# Substitutions in a minibinder against a DUF4410 domain-containing protein

The target was a DUF4410 domain-containing protein from Bacteroidaceae.

Target sequence: MKKITLLLIALCLAIHIKAQGETLKELVAEGNKAYVEFVDVKKNIPEAQEAIHNILVGEEWNRWQLVDSKEEADFILKVSVEKKGVNLLSLASDGARVRVIAEVSDLNGKRLWKSKRYQGNASIFTGFSALDDAMRKLVRRALKKGLLEESEK

Starting binder sequence: SEEEDRAIREVIRMVTSALRQLFRRLRRAIRRLRRHDSEEIRREIRSIESQIRTAIIALSIAIYALLSD

The predicted pose of the binder on its target:
């Protein structure tokens, strides 16, 4: 059999295997290991990293085991956070707003899911800061509704 | 030719990476089966096993091609 024919057969089989890649449901299943990638978009809210880790192992969401390296992980959860600054001409009191987006990728970097952008706002009625409100929305809206519903499709 | 050998080596790298991922997926599926035995998970395991067999065949063909004149 010619060398080129063998190459084409092996390549076709390899492409077939790659096309049957891991599904979103398989990646984000309960008990799986998540590597959390934190992005501080404006480099002005470093405390969000701890807040993200705390909410992801909290009472409302403890689905995954958080790991310190990609080698230990089953998937990558990228959490991008953007703190909106206060305009110097603004009269808005505690004016800060915190936006969050979550993304799920496999270990090869292929993105399988991306959330809507959610914004946290401070509230004197609840006592939540903008960051706290953003973290609650990350779990309740992005993960519980967005991710879980998309993964069941 | 040198170009053919380079392409075959790339296929070997691709299939080897896929095989590592398939074993990782199998381990995770077995964990899920132990937690809750279901026909859906059993079908998933059989599918992963079938893909492993295909990957082994692809790897064998690529290695044979690389060693041939």
């Amino acid at each position: 059999m010619k060398k080129i024919t063998l190459l084409l057969i092996a390549l076709c089989l390899a492409i077939h295997i790659k096309a049957q890649g891991e599904t979103l449901k398989e990646l984000v299943a309960e008990g799986n290991k998540a590597y959390v990638e934190f992005v501080d978009v404006k480099k002005n809210i470093p405390e969000a990293q701890e807040a993200i880790h705390n909410i992801l192992v909290g009472e409302e969401w403890n689905r995954w085991q958080l790991v310190d390296s990609k080698e230990e992980a089953d998937f990558i959860l990228k959490v991008s956070v953007e703190k909106k600054g206060v305009n110097l001409l603004s009269l808005a009191s505690d004016g800060a707003r915190v936006r969050v987006i979550a993304e799920v990728s496999d270990l090869n970097g292929k993105r399988l899911w991306k959330s809507k952008r959610y914004q946290g706002n401070a509230s004197i009625f609840t006592g939540f800061s903008a960051l706290d409100d953003a973290m609650r929305k990350l779990v309740r809206r992005a993960l519980k509704k967005g991710l879980l519903e998309e993964s069941e499709k | 030719s040198e170009e053919e050998d380079r392409a075959i080596r790339e296929v070997i790298r691709m299939v080897t990476s896929a095989l590592r991922q398939l074993f990782r997926r199998l381990r995770r599926a077995i964990r899920r089966l132990r937690r809750h035995d279901s026909e859906e998970i059993r079908r998933e395991i059989r599918s992963i096993e079938s893909q492993i067999r295909t990957a082994i065949i692809a790897l064998s063909i690529a290695i044979y091609a690389l060693l041939s004149d």

Every structure and every effect reported here was computed, not measured.

## Contacts with the target's N-terminal helix and acidic patch

Asp5Phe + Glu44Ala gave a predicted loss. In the binder's first helix, Asp5 had formed a salt bridge with target Lys3, while Glu44 in the second helix had rested against target Glu26 despite their like charges. Neither replacement kept a steady contact, and binder Ala7 and Val15 lost their packing on target Leu7 and Ala14. Relieving the repulsion apparently did not compensate.

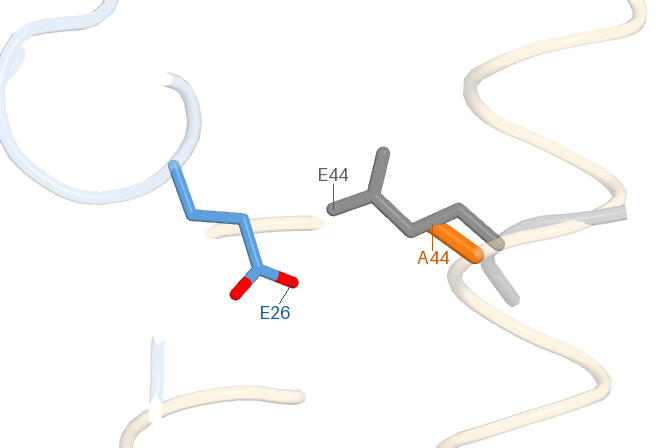
Glu44Ala beside target Glu26, with the old side chain in gray, the new one in orange and target residues in blue. These views use one predicted model apiece and draw its polar contacts as dashes; a bond that most other predictions lack is treated as absent in the text.

Glu4Asp + Ile57Val was predicted to be tolerated, with no clear change, and the parent sequence was kept. Binder Glu4 had only grazed target Lys3 and Ile4, and the shorter Asp made no lasting contact. Val57, like Ile57, just reached target Leu13. Trimming such marginal side chains seemed to matter little.

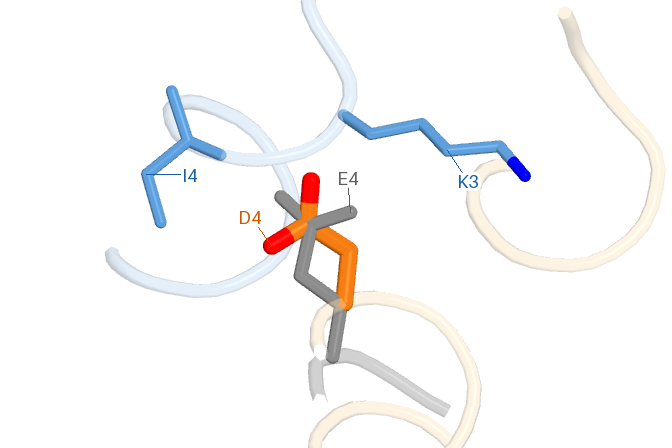
Glu4Asp near target Lys3 and Ile4.

Arg24Met + Arg28Tyr was strongly disfavored by the calculation, which could no longer place the binder reliably. In the first helix, Arg28 had formed salt bridges with target Glu22 and Asp74, and Arg24 had brushed target Leu107. Removing two positive charges beside this acidic patch was a plausible cause.

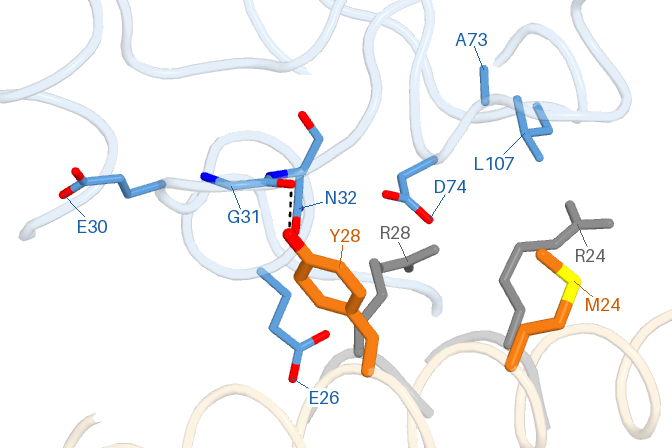
Arg24Met + Arg28Tyr among target residues including Glu26, Asp74 and Leu107.

With Val11Lys + Ile57Asn, the modelled interface deteriorated sharply and no dependable binding mode remained. Binder Val11 had packed against target Ala10 and Leu11, and Ile57 had lain at the edge of target Leu13. Charged and polar groups were probably too costly to bury against this hydrophobic helix.

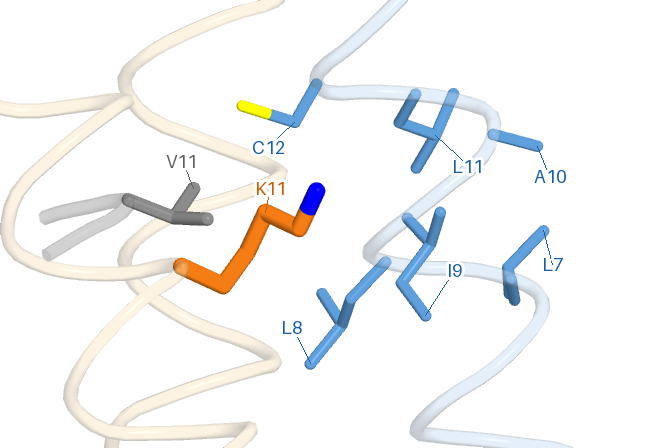
Val11Lys beside target Leu7, Ala10 and Leu11.

Arg28Tyr + Ala62Leu was expected to hurt. Tyr28 exchanged the salt bridges for packing on target Glu22, Leu27 and Asp74, with a hydrogen bond to the Asp74 backbone. Leu62 packed on target Ala10, which Ala62 had scarcely reached. However, binder Ala7, Ile8 and Val11 lost contacts with target Leu7 or Ala10, suggesting that the added bulk displaced the first helix.

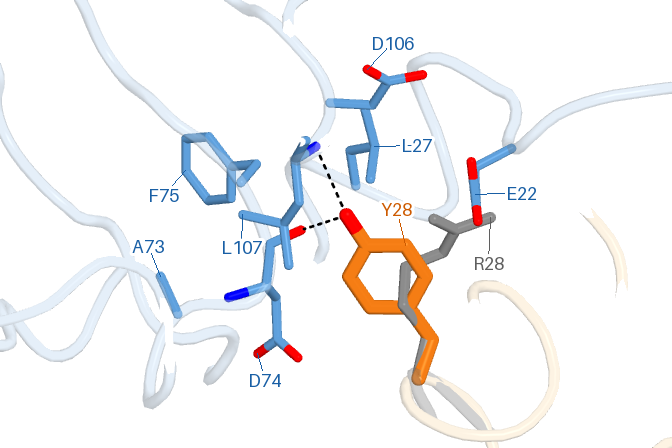
Arg28Tyr near target Glu22, Leu27 and Asp74, with the old binder laid onto the new pose.

## The surface from Ala10 to Gln20 and its neighbours

Ala18Met + Gln51Met produced a predicted gain and became the parent sequence. In the first helix, Ala18 had hardly reached target Ile17, whereas Met18 packed on Ala14, Ile17 and Lys18. In the second, Met51 gave up a hydrogen bond to target Gln20 but packed on both Gln20 and Ile17. Two flexible, nonpolar side chains around Ile17 probably outweighed the packing lost at binder Ala7 and Val11, although their separate contributions were unresolved.

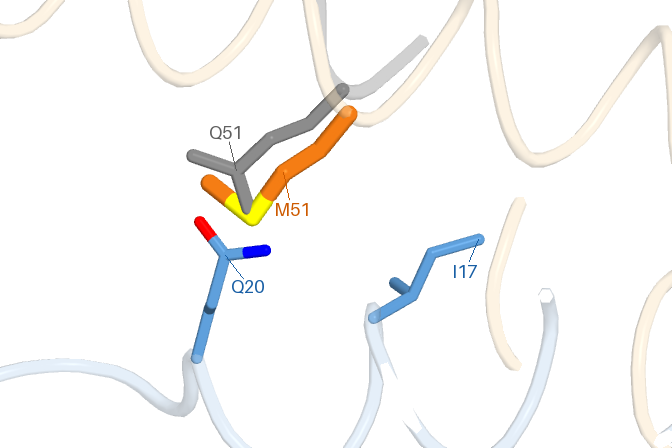
Gln51Met beside target Ile17 and Gln20.

Ala58Ile + Leu66Met was predicted to be severely damaging, leaving the binder's position uncertain. Ala58 had packed on target Leu13 from the second helix, while Leu66 had only skimmed target Lys3. Crowding by the branched Ile seemed the likelier explanation.

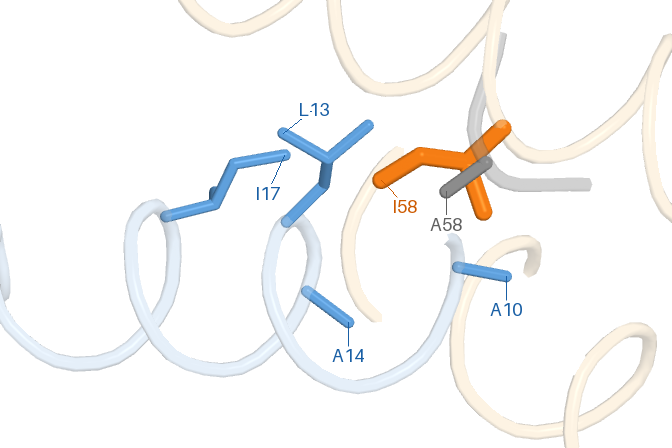
Ala58Ile beside target Ala10, Leu13, Ala14 and Ile17.

For Glu44Lys + Ala58Phe, the predicted loss was large, and no reliable complex emerged. Lys44 could in principle have turned the repulsion from target Glu26 into attraction. Any such benefit may have been overwhelmed by a ring that did not fit where Ala58 had met target Leu13.

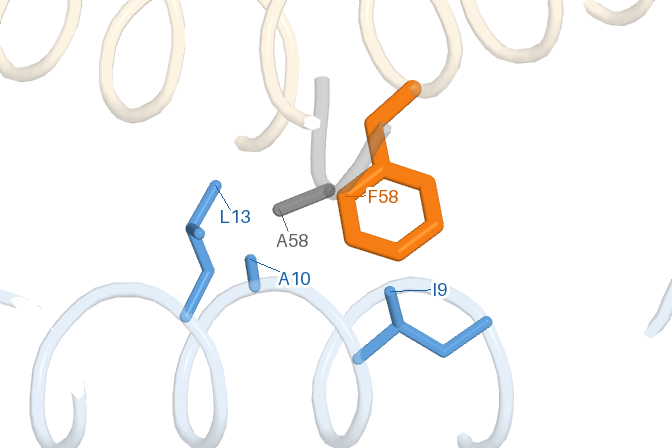
Ala58Phe beside target Ile9, Ala10 and Leu13.

## The polar region from Gln20 to Asp74 and the helical contacts

The calculation heavily disfavored Ile8Trp + Arg25Lys and found no convincing arrangement of the chains. Binder Ile8 had packed on target Lys3 and Leu7. Arg25 had hydrogen-bonded to the backbone of target Gln20, packed on Glu22 and formed a salt bridge with Glu26. Lys retained the charge but may have lacked the reach and bonding geometry of Arg; Trp may also have been too large.

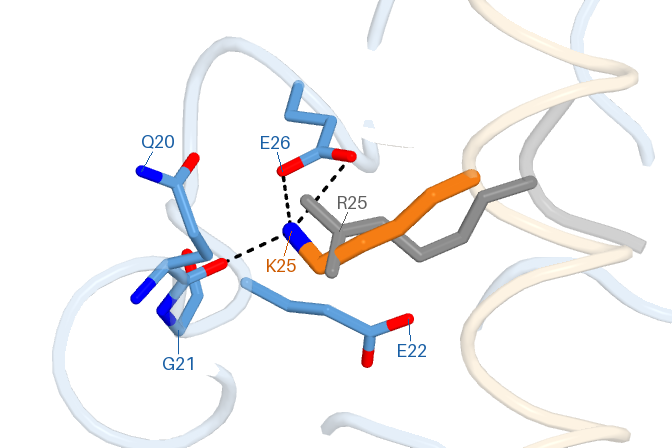
Arg25Lys beside target Gln20, Gly21, Glu22 and Glu26.

Arg25Thr + Tyr64Gln was expected to hurt badly, again without a trustworthy pose. Thr was too short and lacked the charge to reproduce the contacts of Arg25, and Gln removed the aromatic ring that had packed on target Leu6. Either change could have been responsible.

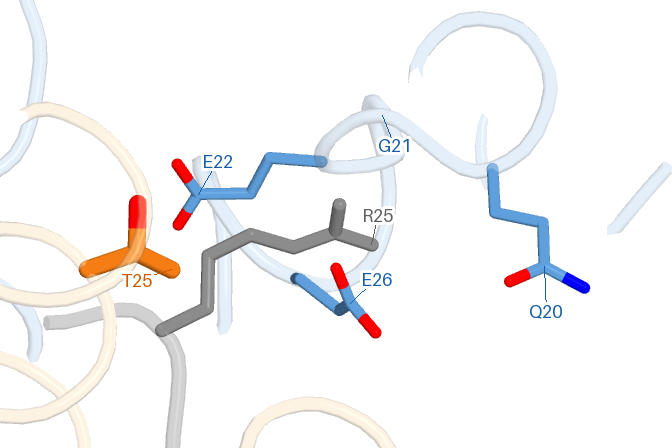
Arg25Thr beside target Gln20, Gly21, Glu22 and Glu26.

Arg28Ala + Arg35Glu was predicted to be advantageous and was carried forward as the parent sequence. Ala28 only grazed target Asn32 and Asp74, but binder Arg24, one turn away, took over the salt bridges to Glu22 and Asp74. Position 35 stayed marginal, near target Glu30. The small Ala may have made room for Arg24, though the effect of Glu35 could not be separated.

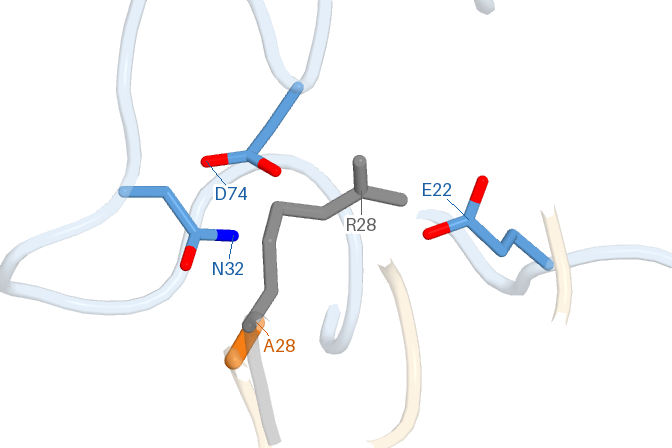
Arg28Ala near target Glu22, Asn32 and Asp74.

The modelled interface deteriorated with Val11Phe + Glu44Tyr. Binder Val11 packed on target Leu7 and Ala10 in the parent sequence, and Phe11 extended this to Leu11 and Ala14. Tyr44 replaced the charge repulsion with a hydrogen bond to target Glu26. These apparently favorable contacts did not explain the loss.

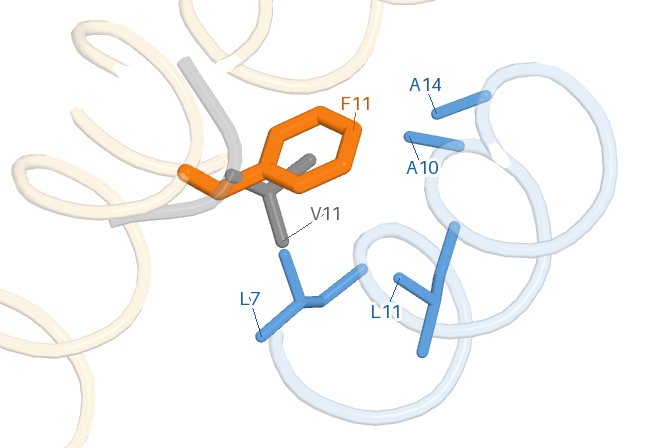
Val11Phe beside target Leu7, Ala10, Leu11 and Ala14.

## The second binder helix and flanking positions

Met51Asn + Ala58Tyr brought a large predicted loss, with no well-defined placement of the binder. The short, polar Asn replaced a side chain that had covered target Ile17 and Gln20, while Tyr put another ring where Ala had fitted against target Leu13. Poorer packing and crowding may both have contributed.

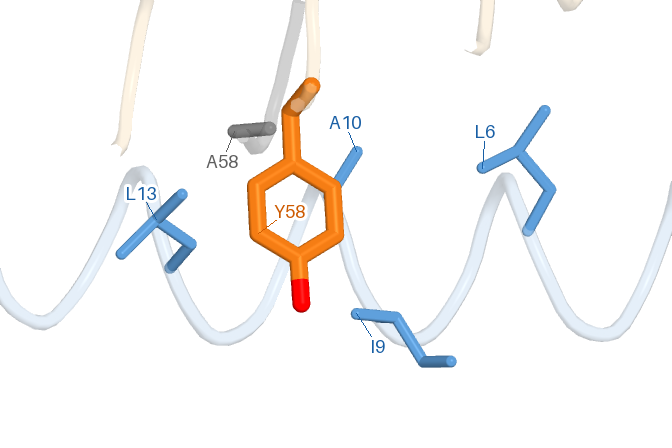
Ala58Tyr beside target Leu6, Ile9, Ala10 and Leu13.

Ala7Val + Glu40Leu was disfavored by the calculation. Val7 packed on target Leu7 as Ala had, but Leu40 lost the salt bridge to target Lys25 and made no steady contact. Binder Arg31 also traded packing on target Gly31 for a salt bridge with Asp74. The missing charge at position 40 was a plausible cause.

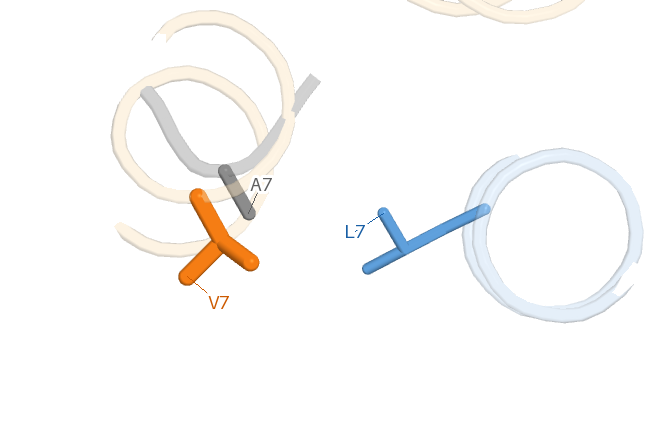
Ala7Val beside target Leu7.

Glu40Gln + Ile48Gln was predicted to be damaging. Gln40 reduced the salt bridge with target Lys25 to a hydrogen bond, and Gln48, like Ile48, made only glancing contact with target Glu26. Binder Glu44 also lost its packing on Glu26. This again suggested that the charge of Glu40 helped to seat the second helix.

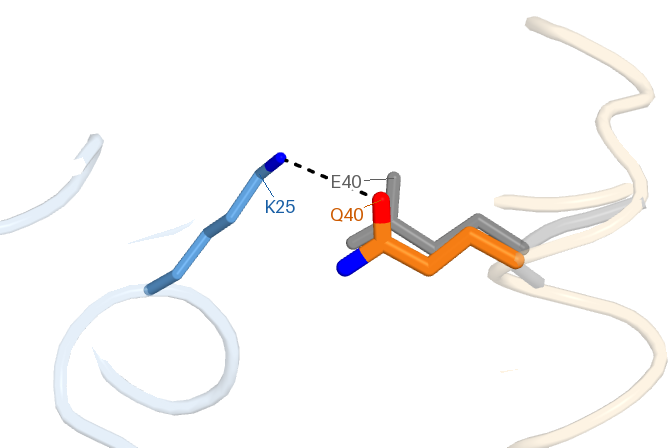
Glu40Gln beside target Lys25.

The calculation tolerated Glu44Thr + Ile61Ala with essentially no change, so the parent sequence stood. Thr44 packed on target Glu26 without repulsion, while Ala61 gave up most of the contact that Ile61 had made with target Leu6 and Ala10. New packing of binder Ile57 on target Leu13 and of Ala58 on Ala10 may have compensated.

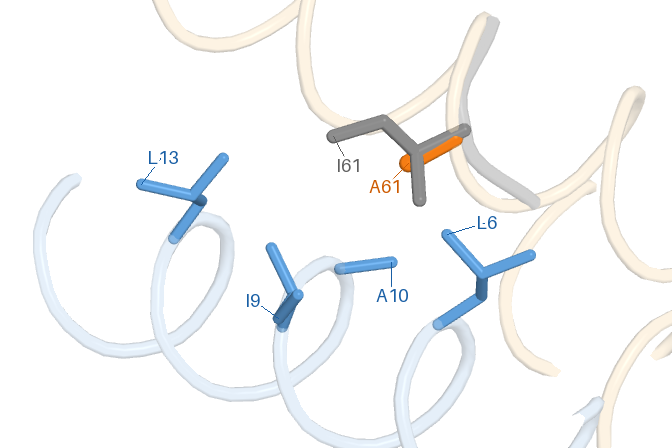
Ile61Ala beside target Leu6, Ile9, Ala10 and Leu13.

Arg32Tyr + Ala58Glu was expected to hurt greatly, and no credible binding mode was found. Binder Arg32 had packed on target Ala29, and Tyr changed both its shape and its charge. Glu58 brought a larger, charged side chain to the hydrophobic Leu13 site, which was probably the greater problem.

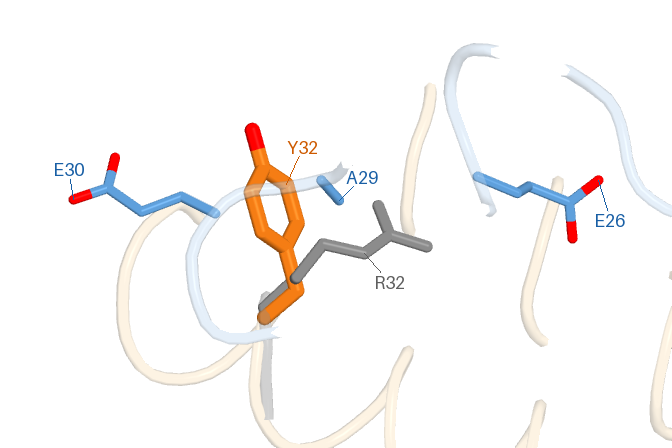
Arg32Tyr near target Glu26, Ala29 and Glu30, with the variant laid onto the earlier design's pose.

## What the target asks of a binder

The best design carried Ala18Met + Arg28Ala + Arg35Glu + Gln51Met. Its interface was confidently predicted and represented a large computed gain over the start.

Final binder sequence: SEEEDRAIREVIRMVTSMLRQLFRRLRAAIRRLREHDSEEIRREIRSIESMIRTAIIALSIAIYALLSD

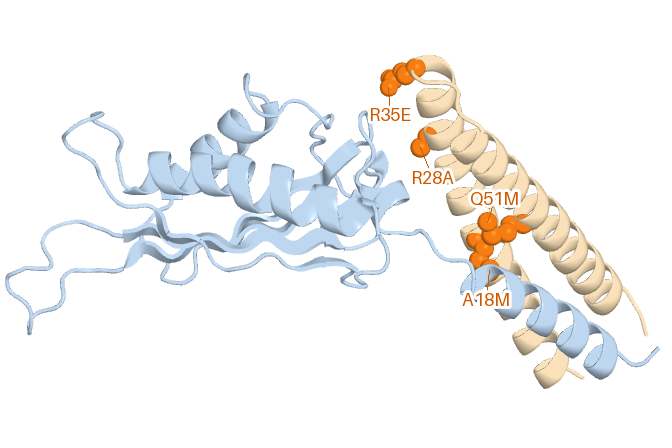
The final complex, with the target in pale blue, the binder in pale orange and side chains that differ from the start as orange spheres.

Because substitutions came in pairs, preferences at single positions remained inferences. The predictions favored a nonpolar face along the target's N-terminal helix: binder Ala7, Ile8 and Val11 around Leu7, Tyr64 and Ala65 on Leu6, and Met18, Met51 and Thr54 around Ile17. Position 58, against target Leu13, appeared to need a small side chain, since every variant with Ile, Phe, Tyr or Glu there lost its pose. Position 61 tolerated Ala, at least alongside Thr44.

Around this core, the predictions favored complementary charges: binder Arg24 against target Glu22 and Asp74, with a small neighbour at 28; Arg25 against Glu26 and the Gln20 backbone; Glu40 against Lys25; and Asp5 against Lys3. They argued against charge within the hydrophobic face, aromatic bulk at binder positions 8, 11, 28 and 58, and removal of a salt bridge that no neighbouring residue could take over.